# Substitutions in a nanobody designed against a bacterial exonuclease-domain protein

The target is a bacterial 3'-5' exonuclease domain-containing protein.

Target sequence: MTNILHKGDLPEDLDLGPLVAIDCETMGLNFNRDRLCLVQLSSGNGVAHMVQIEVEQNSAPNLCKLLSNEEILKIFHFARFDIAALLNAFGVLTRSVYCTKIASKLVELILIGMV

Starting nanobody, numbered sequentially rather than by an antibody scheme: EVQLVESGGGLVQPGGSLTLSCAASGSSFSISTAAWYRQAPGKKRELVAGIFSSGIAAYADSVKGRFTISRDNAKNSVYLQMNSLRAEDTAVYYCAVQFGGSNGRTHWGQGTLVTVSS

Backbone model:
């Protein structure tokens, strides 16, 4: 598994393909109070992309373009929490969401190279 | 040069079945993530089904229970089994794939036409 750190945003020309697994990290569990600090994205090709969100950062245009793209399916473990954190941080509405919060969801994330 | 060839499209009656195939050639890497899209005349292209390298699949609500995406890693191929076909499934179907170890490019096939008509 290869990890690539991006400060602030994804590269403009990054193509993660039709299905992207996403996980968000915050400083705590209150998305209104606890800032978003990391977004992890994987297409299951053995590379994980990590976007480090800076203090008081409110913009990530390339990440937001991916999140709002209806032709790309975004797969989340806890979609409601992560989508709320992204909306709070950037004002972006995530589209085309598949949530894996059923009993086998951790196994699915491990198999696609997240966790 | 990577090439994706879709096949298996054709004319079928409502309630019938078809199997679409997407075969990859020209890559030394296996397919990591694949999806089938479709586009009917005058409509936006929509994702129909997707599959990870793990075999975990996701489906559009409109095809859930009727379509099955699968893969054969030995043949570097992806399939869409389409059952209980309806007139509204009429579209050009495209496969889209990413390969492991690639530079993160999505490759698209040329499309195969499926017509569901009595």
């Amino acid at each position: 598994m290869t990890n690539i750190l991006h400060k602030g945003d994804l590269p403009e020309d990054l193509d993660l393909g039709p299905l992207v697994a996403i996980d968000c990290e915050t400083m705590g569990l209150n998305f209104n109070r606890d800032r978003l600090c990391l977004v992890q994205l994987s297409s299951g090709n053995g590379v994980a992309h990590m976007v480090q969100i800076e203090v008081e950062q409110n913009s990530a245009p390339n990440l937001c373009k991916l999140l709002s793209n209806e032709e790309i399916l975004k797969i989340f473990h806890f979609a409601r929490f992560d989508i709320a954190a992204l909306l709070n941080a950037f004002g972006v509405l995530t589209r085309s969401v598949y949530c894996t919060k059923i009993a086998s969801k951790l196994v699915e994330l491990i198999l696609i190279g997240m966790v | 040069e990577v090439q994706l060839v879709e096949s298996g499209g054709g004319l079928v009656q409502p309630g019938g079945s078809l199997t679409l195939s997407c075969a990859a050639s020209g890559s030394s890497f296996s397919i990591s993530t694949a999806a089938w899209y479709r586009q009917a005349p005058g409509k936006k292209r929509e994702l129909v089904a997707g599959i990870f390298s793990s075999g975990i699949a996701a489906y559009a609500d409109s095809v859930k229970g009727r379509f099955t995406i699968s893969r054969d890693n030995a043949k570097n191929s992806v399939y869409l089994q389409m059952n209980s076909l309806r007139a509204e499934d009429t579209a050009v179907y495209y496969c889209a794939v990413q390969f492991g170890g690639s530079n993160g490019r999505t490759h698209w096939g040329q499309g195969t036409l499926v017509t569901v008509s009595s």

Every structure and every shift in binding described here comes from computation, not from measurement.

Variant 1. With tryptophan in place of Phe52, in the binder's CDR2 loop, predicted binding is essentially unchanged. Phenylalanine rests against the target's Leu19 and Ile75, and tryptophan keeps both contacts while also reaching Ala21. This hydrophobic patch seems to accept either aromatic ring without rewarding the larger one, so the starting design remains the running best.

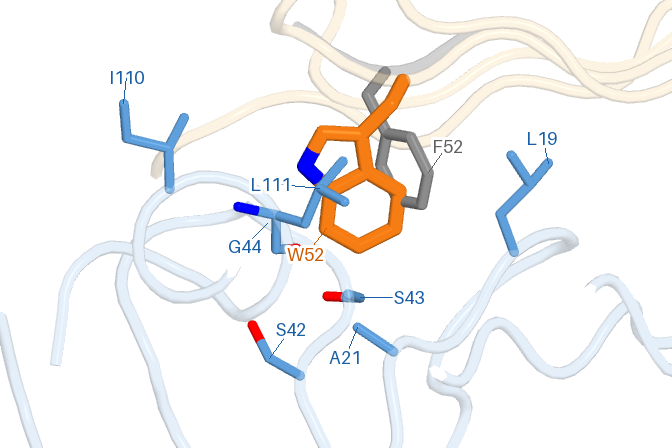
Tryptophan in place of Phe52 near target Leu19, Ala21 and Ser43, with the old side chain gray, the new one orange and target residues blue. The close-ups each come from a single predicted structure, whose polar contacts are dashed; the text follows the consensus of the predictions, so the two can differ.

Variant 2. Serine in place of Thr106, in CDR3, makes predicted binding much weaker. Threonine hydrogen-bonds to the target's Asp15 through both backbone and side chain, whereas the serine variant cannot be placed reliably on the target. Since serine also has a hydroxyl, threonine's methyl group may be what holds this geometry in place. Thr106 stays.

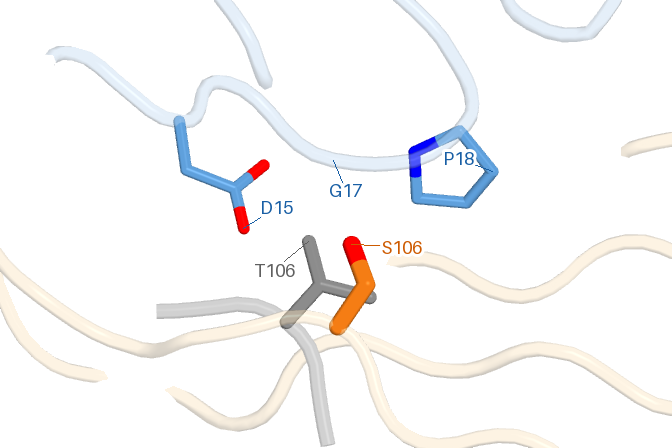
Serine in place of Thr106, with target Asp15, Gly17 and Pro18.

Variant 3. Proline in place of Gln98, also in CDR3, sharply decreases predicted affinity. Glutamine hydrogen-bonds to the backbone of target Asp15 and lies against Leu16 and Gly17. The proline variant yields no dependable model of the complex. Proline's side chain cannot donate that bond, and its ring may also distort the base of the binder's loop.

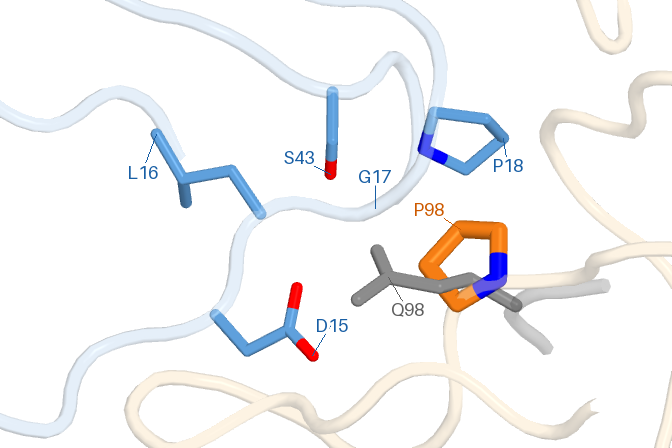
Proline in place of Gln98, with target Asp15 through Pro18 and Ser43.

Variant 4. With glycine in place of Gln98, predicted binding is weaker. Glycine only grazes target Gly17 and Pro18, and the bond to Asp15 is gone. Elsewhere, binder Thr33 trades its hydrogen bond to target Ser43 for simple packing, and binder Ile56 meets target Ile110. These new contacts apparently do not make up for the missing side chain.

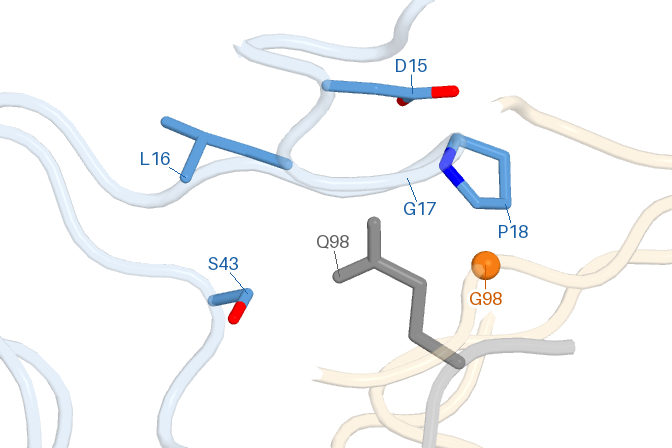
Glycine in place of Gln98, beside target Asp15, Leu16, Gly17 and Pro18.

Variant 5. Asparagine in place of Gln98 decreases predicted affinity. The variant's position on the target is uncertain, so its contacts cannot be read. Asparagine keeps the amide but is one carbon shorter, which suggests that reaching the backbone of target Asp15 takes a certain length. The running best keeps glutamine.

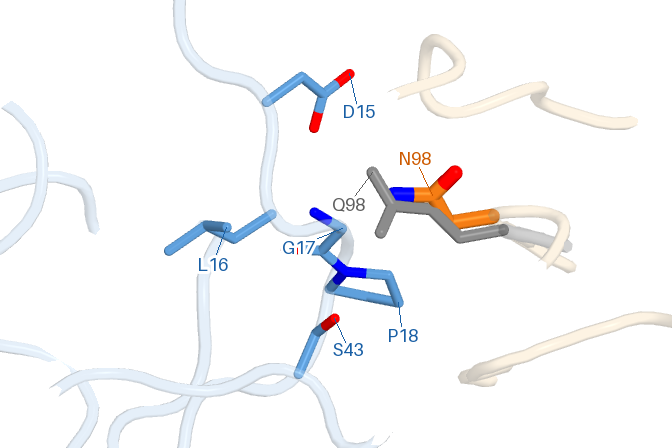
Asparagine in place of Gln98, with target Asp15 through Pro18 and Ser43.

Variant 6. Glutamine in place of Ser32, in CDR1, gives weaker predicted binding. Serine sits against Asn45 in a target loop, while the glutamine variant settles into no trustworthy arrangement. The longer side chain may be hard to fit so near that loop, though no contacts confirm this.

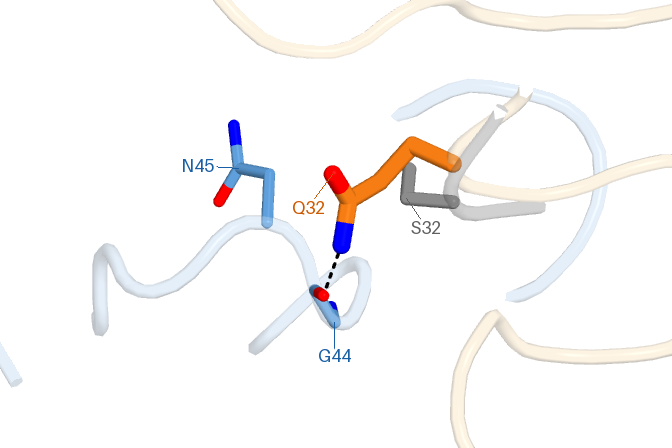
Glutamine in place of Ser32, with target Gly44 and Asn45.

Variant 7. With isoleucine in place of Gly50, in CDR2, predicted affinity decreases greatly. Glycine just brushes target Leu19, and no reliable complex emerges with isoleucine. Adding a hydrophobic group beside a leucine can look attractive, but the absence of a side chain here may be what lets the two surfaces approach.

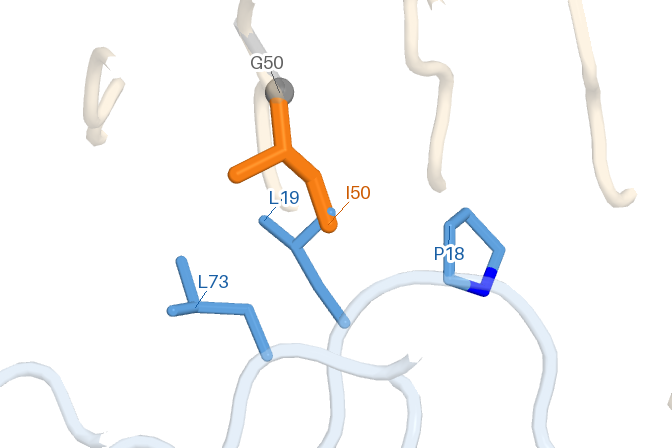
Isoleucine in place of Gly50, with the variant laid onto the earlier design's pose near target Pro18, Leu19 and Leu73.

Variant 8. Asparagine in place of Ile56, in CDR2, leaves predicted binding about the same. Isoleucine has no consistent partner in the running best, whereas asparagine lies against target Leu106, and the backbone of binder Gly101 gains a hydrogen bond to target Asn45. The added contacts bring no clear benefit, and the substitution is not kept.

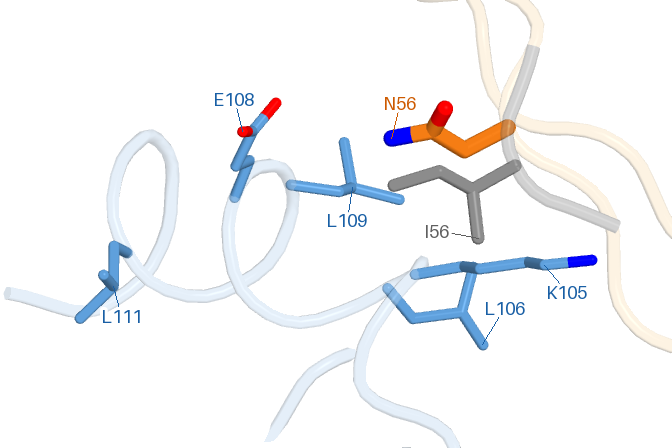
Asparagine in place of Ile56, with target Lys105, Leu106, Glu108 and Leu109.

Variant 9. With methionine in place of Ser54, also in CDR2, predicted affinity holds steady. A glancing contact with target Leu111 gives way to equally faint ones with Leu106 and Ile110. Binder Thr33 meanwhile loses its packing against target Pro18 and Leu19 and its hydrogen bond to Ser43. The contacts do not explain why this costs so little. Serine stays.

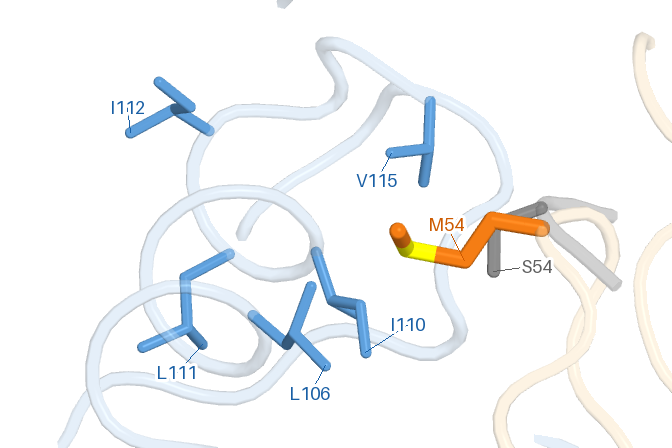
Methionine in place of Ser54, with target Leu106, Ile110 and Leu111.

Variant 10. Threonine in place of Ser53, in CDR2, makes no appreciable difference to predicted binding. Both residues merely skim target Gly44, so the extra methyl group appears to find nothing useful to do. The starting design is still the running best.

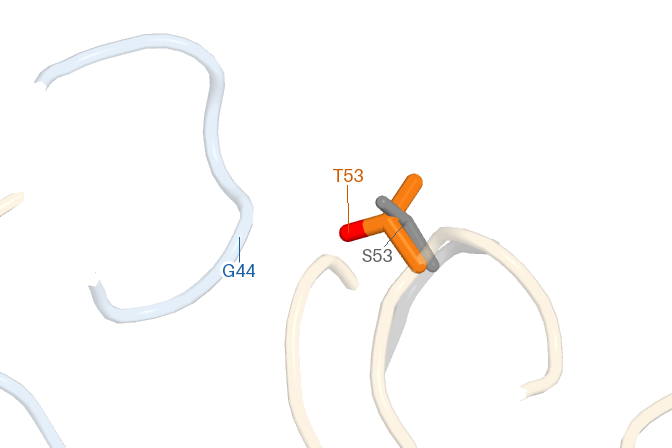
Threonine in place of Ser53 near target Gly44, with the old binder laid onto the new pose.

Variant 11. Serine in place of Thr33, in CDR1, increases predicted affinity. Threonine presses against target Pro18 and Leu19 and hydrogen-bonds to the backbone of Ser43, while serine touches them only lightly. Around it, binder Phe52 gains contact with target Ala21 and Gly44, and binder Ser53 settles against Gly44. Packing is lost between binder Ser32 and target Asn45, and between binder Gln98 and target Leu16 and Gly17. The smaller residue plausibly lets CDR2 sit closer, outweighing those losses. This variant becomes the running best.

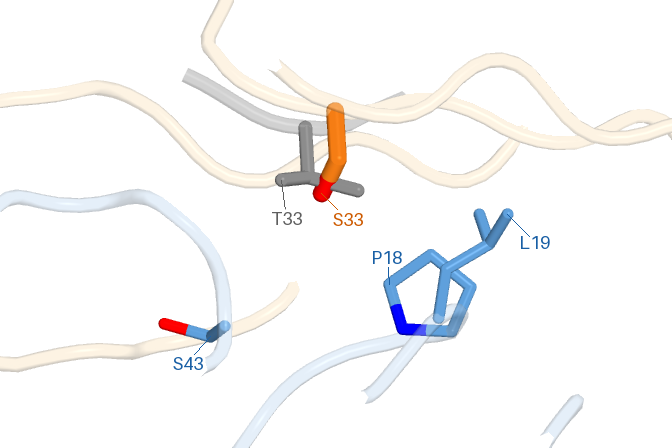
Serine in place of Thr33, with target Pro18, Leu19 and Ser43.

Variant 12. Serine in place of Thr106, now on the design carrying Ser33, again makes predicted binding far weaker. Threonine still hydrogen-bonds to target Asp15 in the running best, and with serine the complex again becomes uncertain. The preference for threonine therefore holds in both backgrounds.

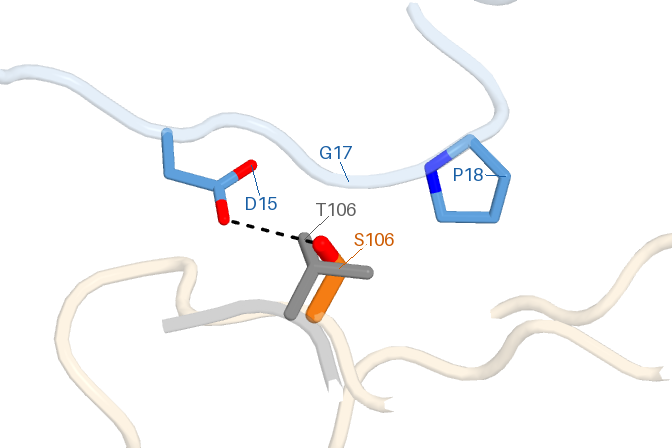
Serine in place of Thr106, beside target Asp15, Gly17 and Pro18.

Variant 13. With isoleucine in place of Thr106, predicted affinity decreases steeply. No credible binding arrangement is found. Isoleucine shares threonine's branching next to the backbone but has no hydroxyl to offer target Asp15. Together with the serine variants, this suggests that the position needs both the hydroxyl and the branched shape.

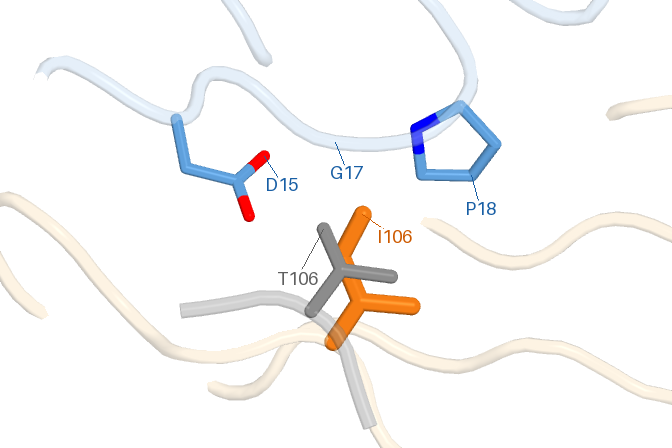
Isoleucine in place of Thr106, with target Asp15, Gly17 and Pro18.

Variant 14. Proline in place of Ser102, in CDR3, makes predicted binding stronger. Serine only brushes target Asn45, and proline does little more, grazing Asn45 and Val47. Elsewhere, binder Ser32 gains a hydrogen bond to the backbone of target Gly44, and binder Gln98 regains target Gly17. Binder Tyr37 and Phe52 lose their packing against target Pro18 and Gly44, respectively. With so little direct contact, proline may act by stiffening CDR3 in a useful shape. It joins Ser33 in the running best.

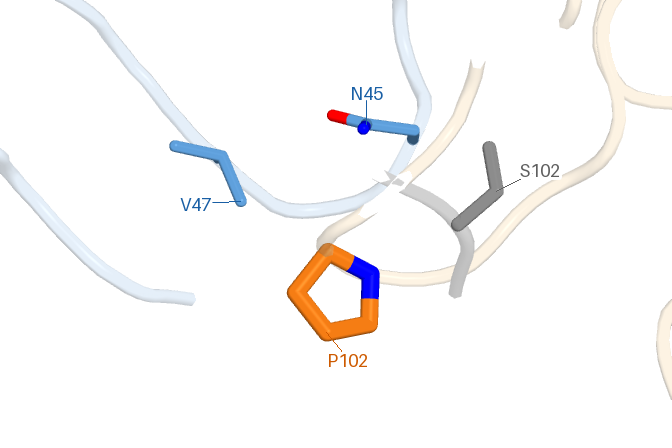
Proline in place of Ser102 near target Asn45 and Val47, with the old binder laid onto the new pose.

Variant 15. With arginine in place of Ser53, predicted binding is much weaker. Serine now fits against target Gly44, which arginine hardly touches. Several contacts of the running best disappear: binder Phe52 with target Ala21, binder Ile56 with target Tyr98, and a backbone hydrogen bond between binder Gly101 and target Asn45. Binder Tyr37 and Gln98 do recover contact with target Pro18 and Leu16, respectively. The long, charged side chain probably shifts CDR2 out of its close fit, and it is not kept.

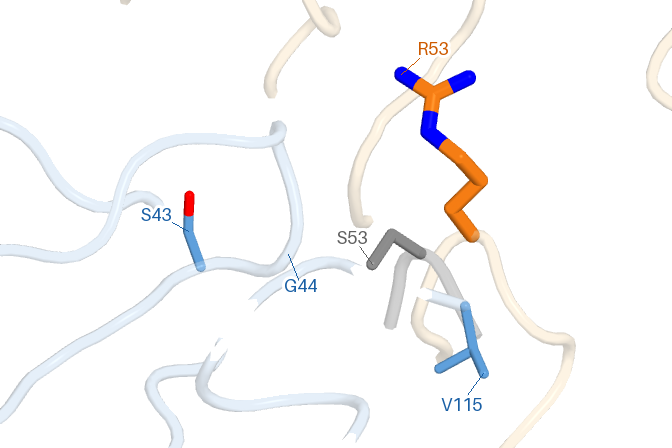
Arginine in place of Ser53, with target Ser43, Gly44 and Val115.

Variant 16. Tyrosine in place of the binder's Gln98 increases predicted affinity. In the running best, glutamine hydrogen-bonds to the backbone of target Asp15 and to Ser43, and rests against Gly17. Tyrosine gives up the Ser43 bond but keeps the one to Asp15, and spreads across target Asp15, Leu16, Gly17, Pro18, Ser43 and Asn45. Binder Ser32 also gains a hydrogen bond to the backbone of target Ser43. The ring seems to fill the space between two target loops while preserving the polar link. The substitution is carried forward.

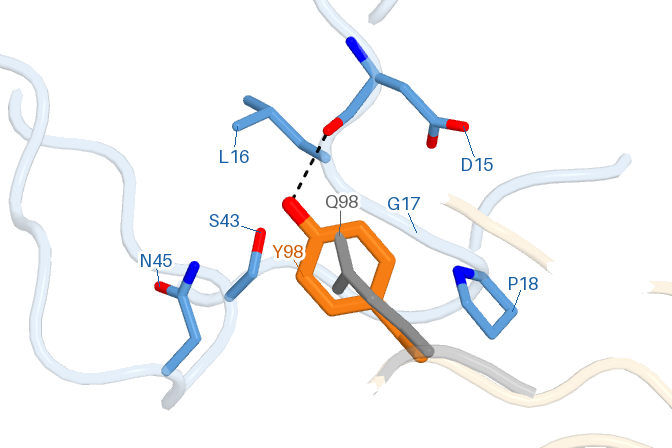
Tyrosine in place of Gln98, with target Asp15 through Pro18, Ser43 and Asn45.

Variant 17. Arginine in place of the binder's Tyr98 brings a large decrease in predicted affinity. Arginine keeps the bond to the backbone of target Asp15, adds a salt bridge to that residue and a hydrogen bond to Ser43, and still lies against Leu16, Gly17 and Ser43. However, packing against target Asp15, Pro18 and Asn45 is lost, as are the bonds from binder Ser32 and Gly101 to the backbones of target Ser43 and Asn45. A broad, rigid ring appears to be worth more here than a complementary charge, so tyrosine stays.

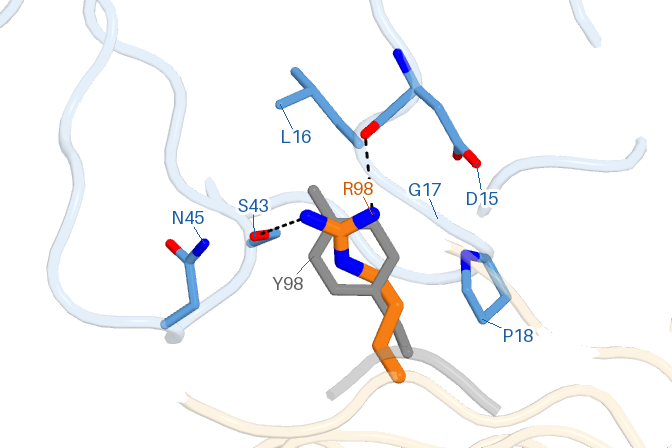
Arginine in place of binder Tyr98, with target Asp15 through Pro18, Ser43 and Asn45.

The best design overall is variant 16, with serine in place of Thr33, tyrosine in place of Gln98 and proline in place of Ser102. Its predicted binding is far stronger than that of the starting design, and its interface is modelled with confidence.

Final sequence: EVQLVESGGGLVQPGGSLTLSCAASGSSFSISSAAWYRQAPGKKRELVAGIFSSGIAAYADSVKGRFTISRDNAKNSVYLQMNSLRAEDTAVYYCAVYFGGPNGRTHWGQGTLVTVSS

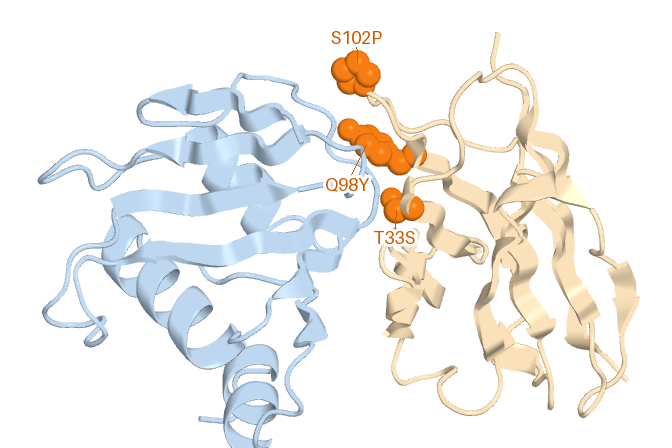
The whole final complex, with the target pale blue, the binder pale orange and the side chains that differ from the start as orange spheres.

Against this target, the predictions favor a binder that grips two loops, Asp15 to Pro18 and Ser43 to Asn45. In CDR3, they favor tyrosine at 98 to span both loops, threonine at 106 to hydrogen-bond to target Asp15, and proline at 102, next to the Gly101 backbone that bonds to target Asn45. Small residues suit the binder positions closest to these loops: serine at 32 and 33, and serine or threonine at 53.

Beside the loops, an aromatic residue at binder position 52 covers the target's hydrophobic Leu19, Ala21 and Ile75, while binder Ile56 and Ala58 rest on the target's own Tyr98. The framework also takes part, with binder Ala35 on target Pro18, binder Leu47 on target Leu73, and binder Tyr37 and Arg45 holding target Glu71 by a hydrogen bond and a salt bridge, although no variant tests these framework positions.

The predictions disfavor glutamine at binder position 32, isoleucine at 50 and arginine at 53, all of which add bulk where space seems tight. They also disfavor serine or isoleucine at 106, and glycine, proline, asparagine or arginine at 98. Overall, they favor a close fit across the whole site over any single added contact, even a salt bridge.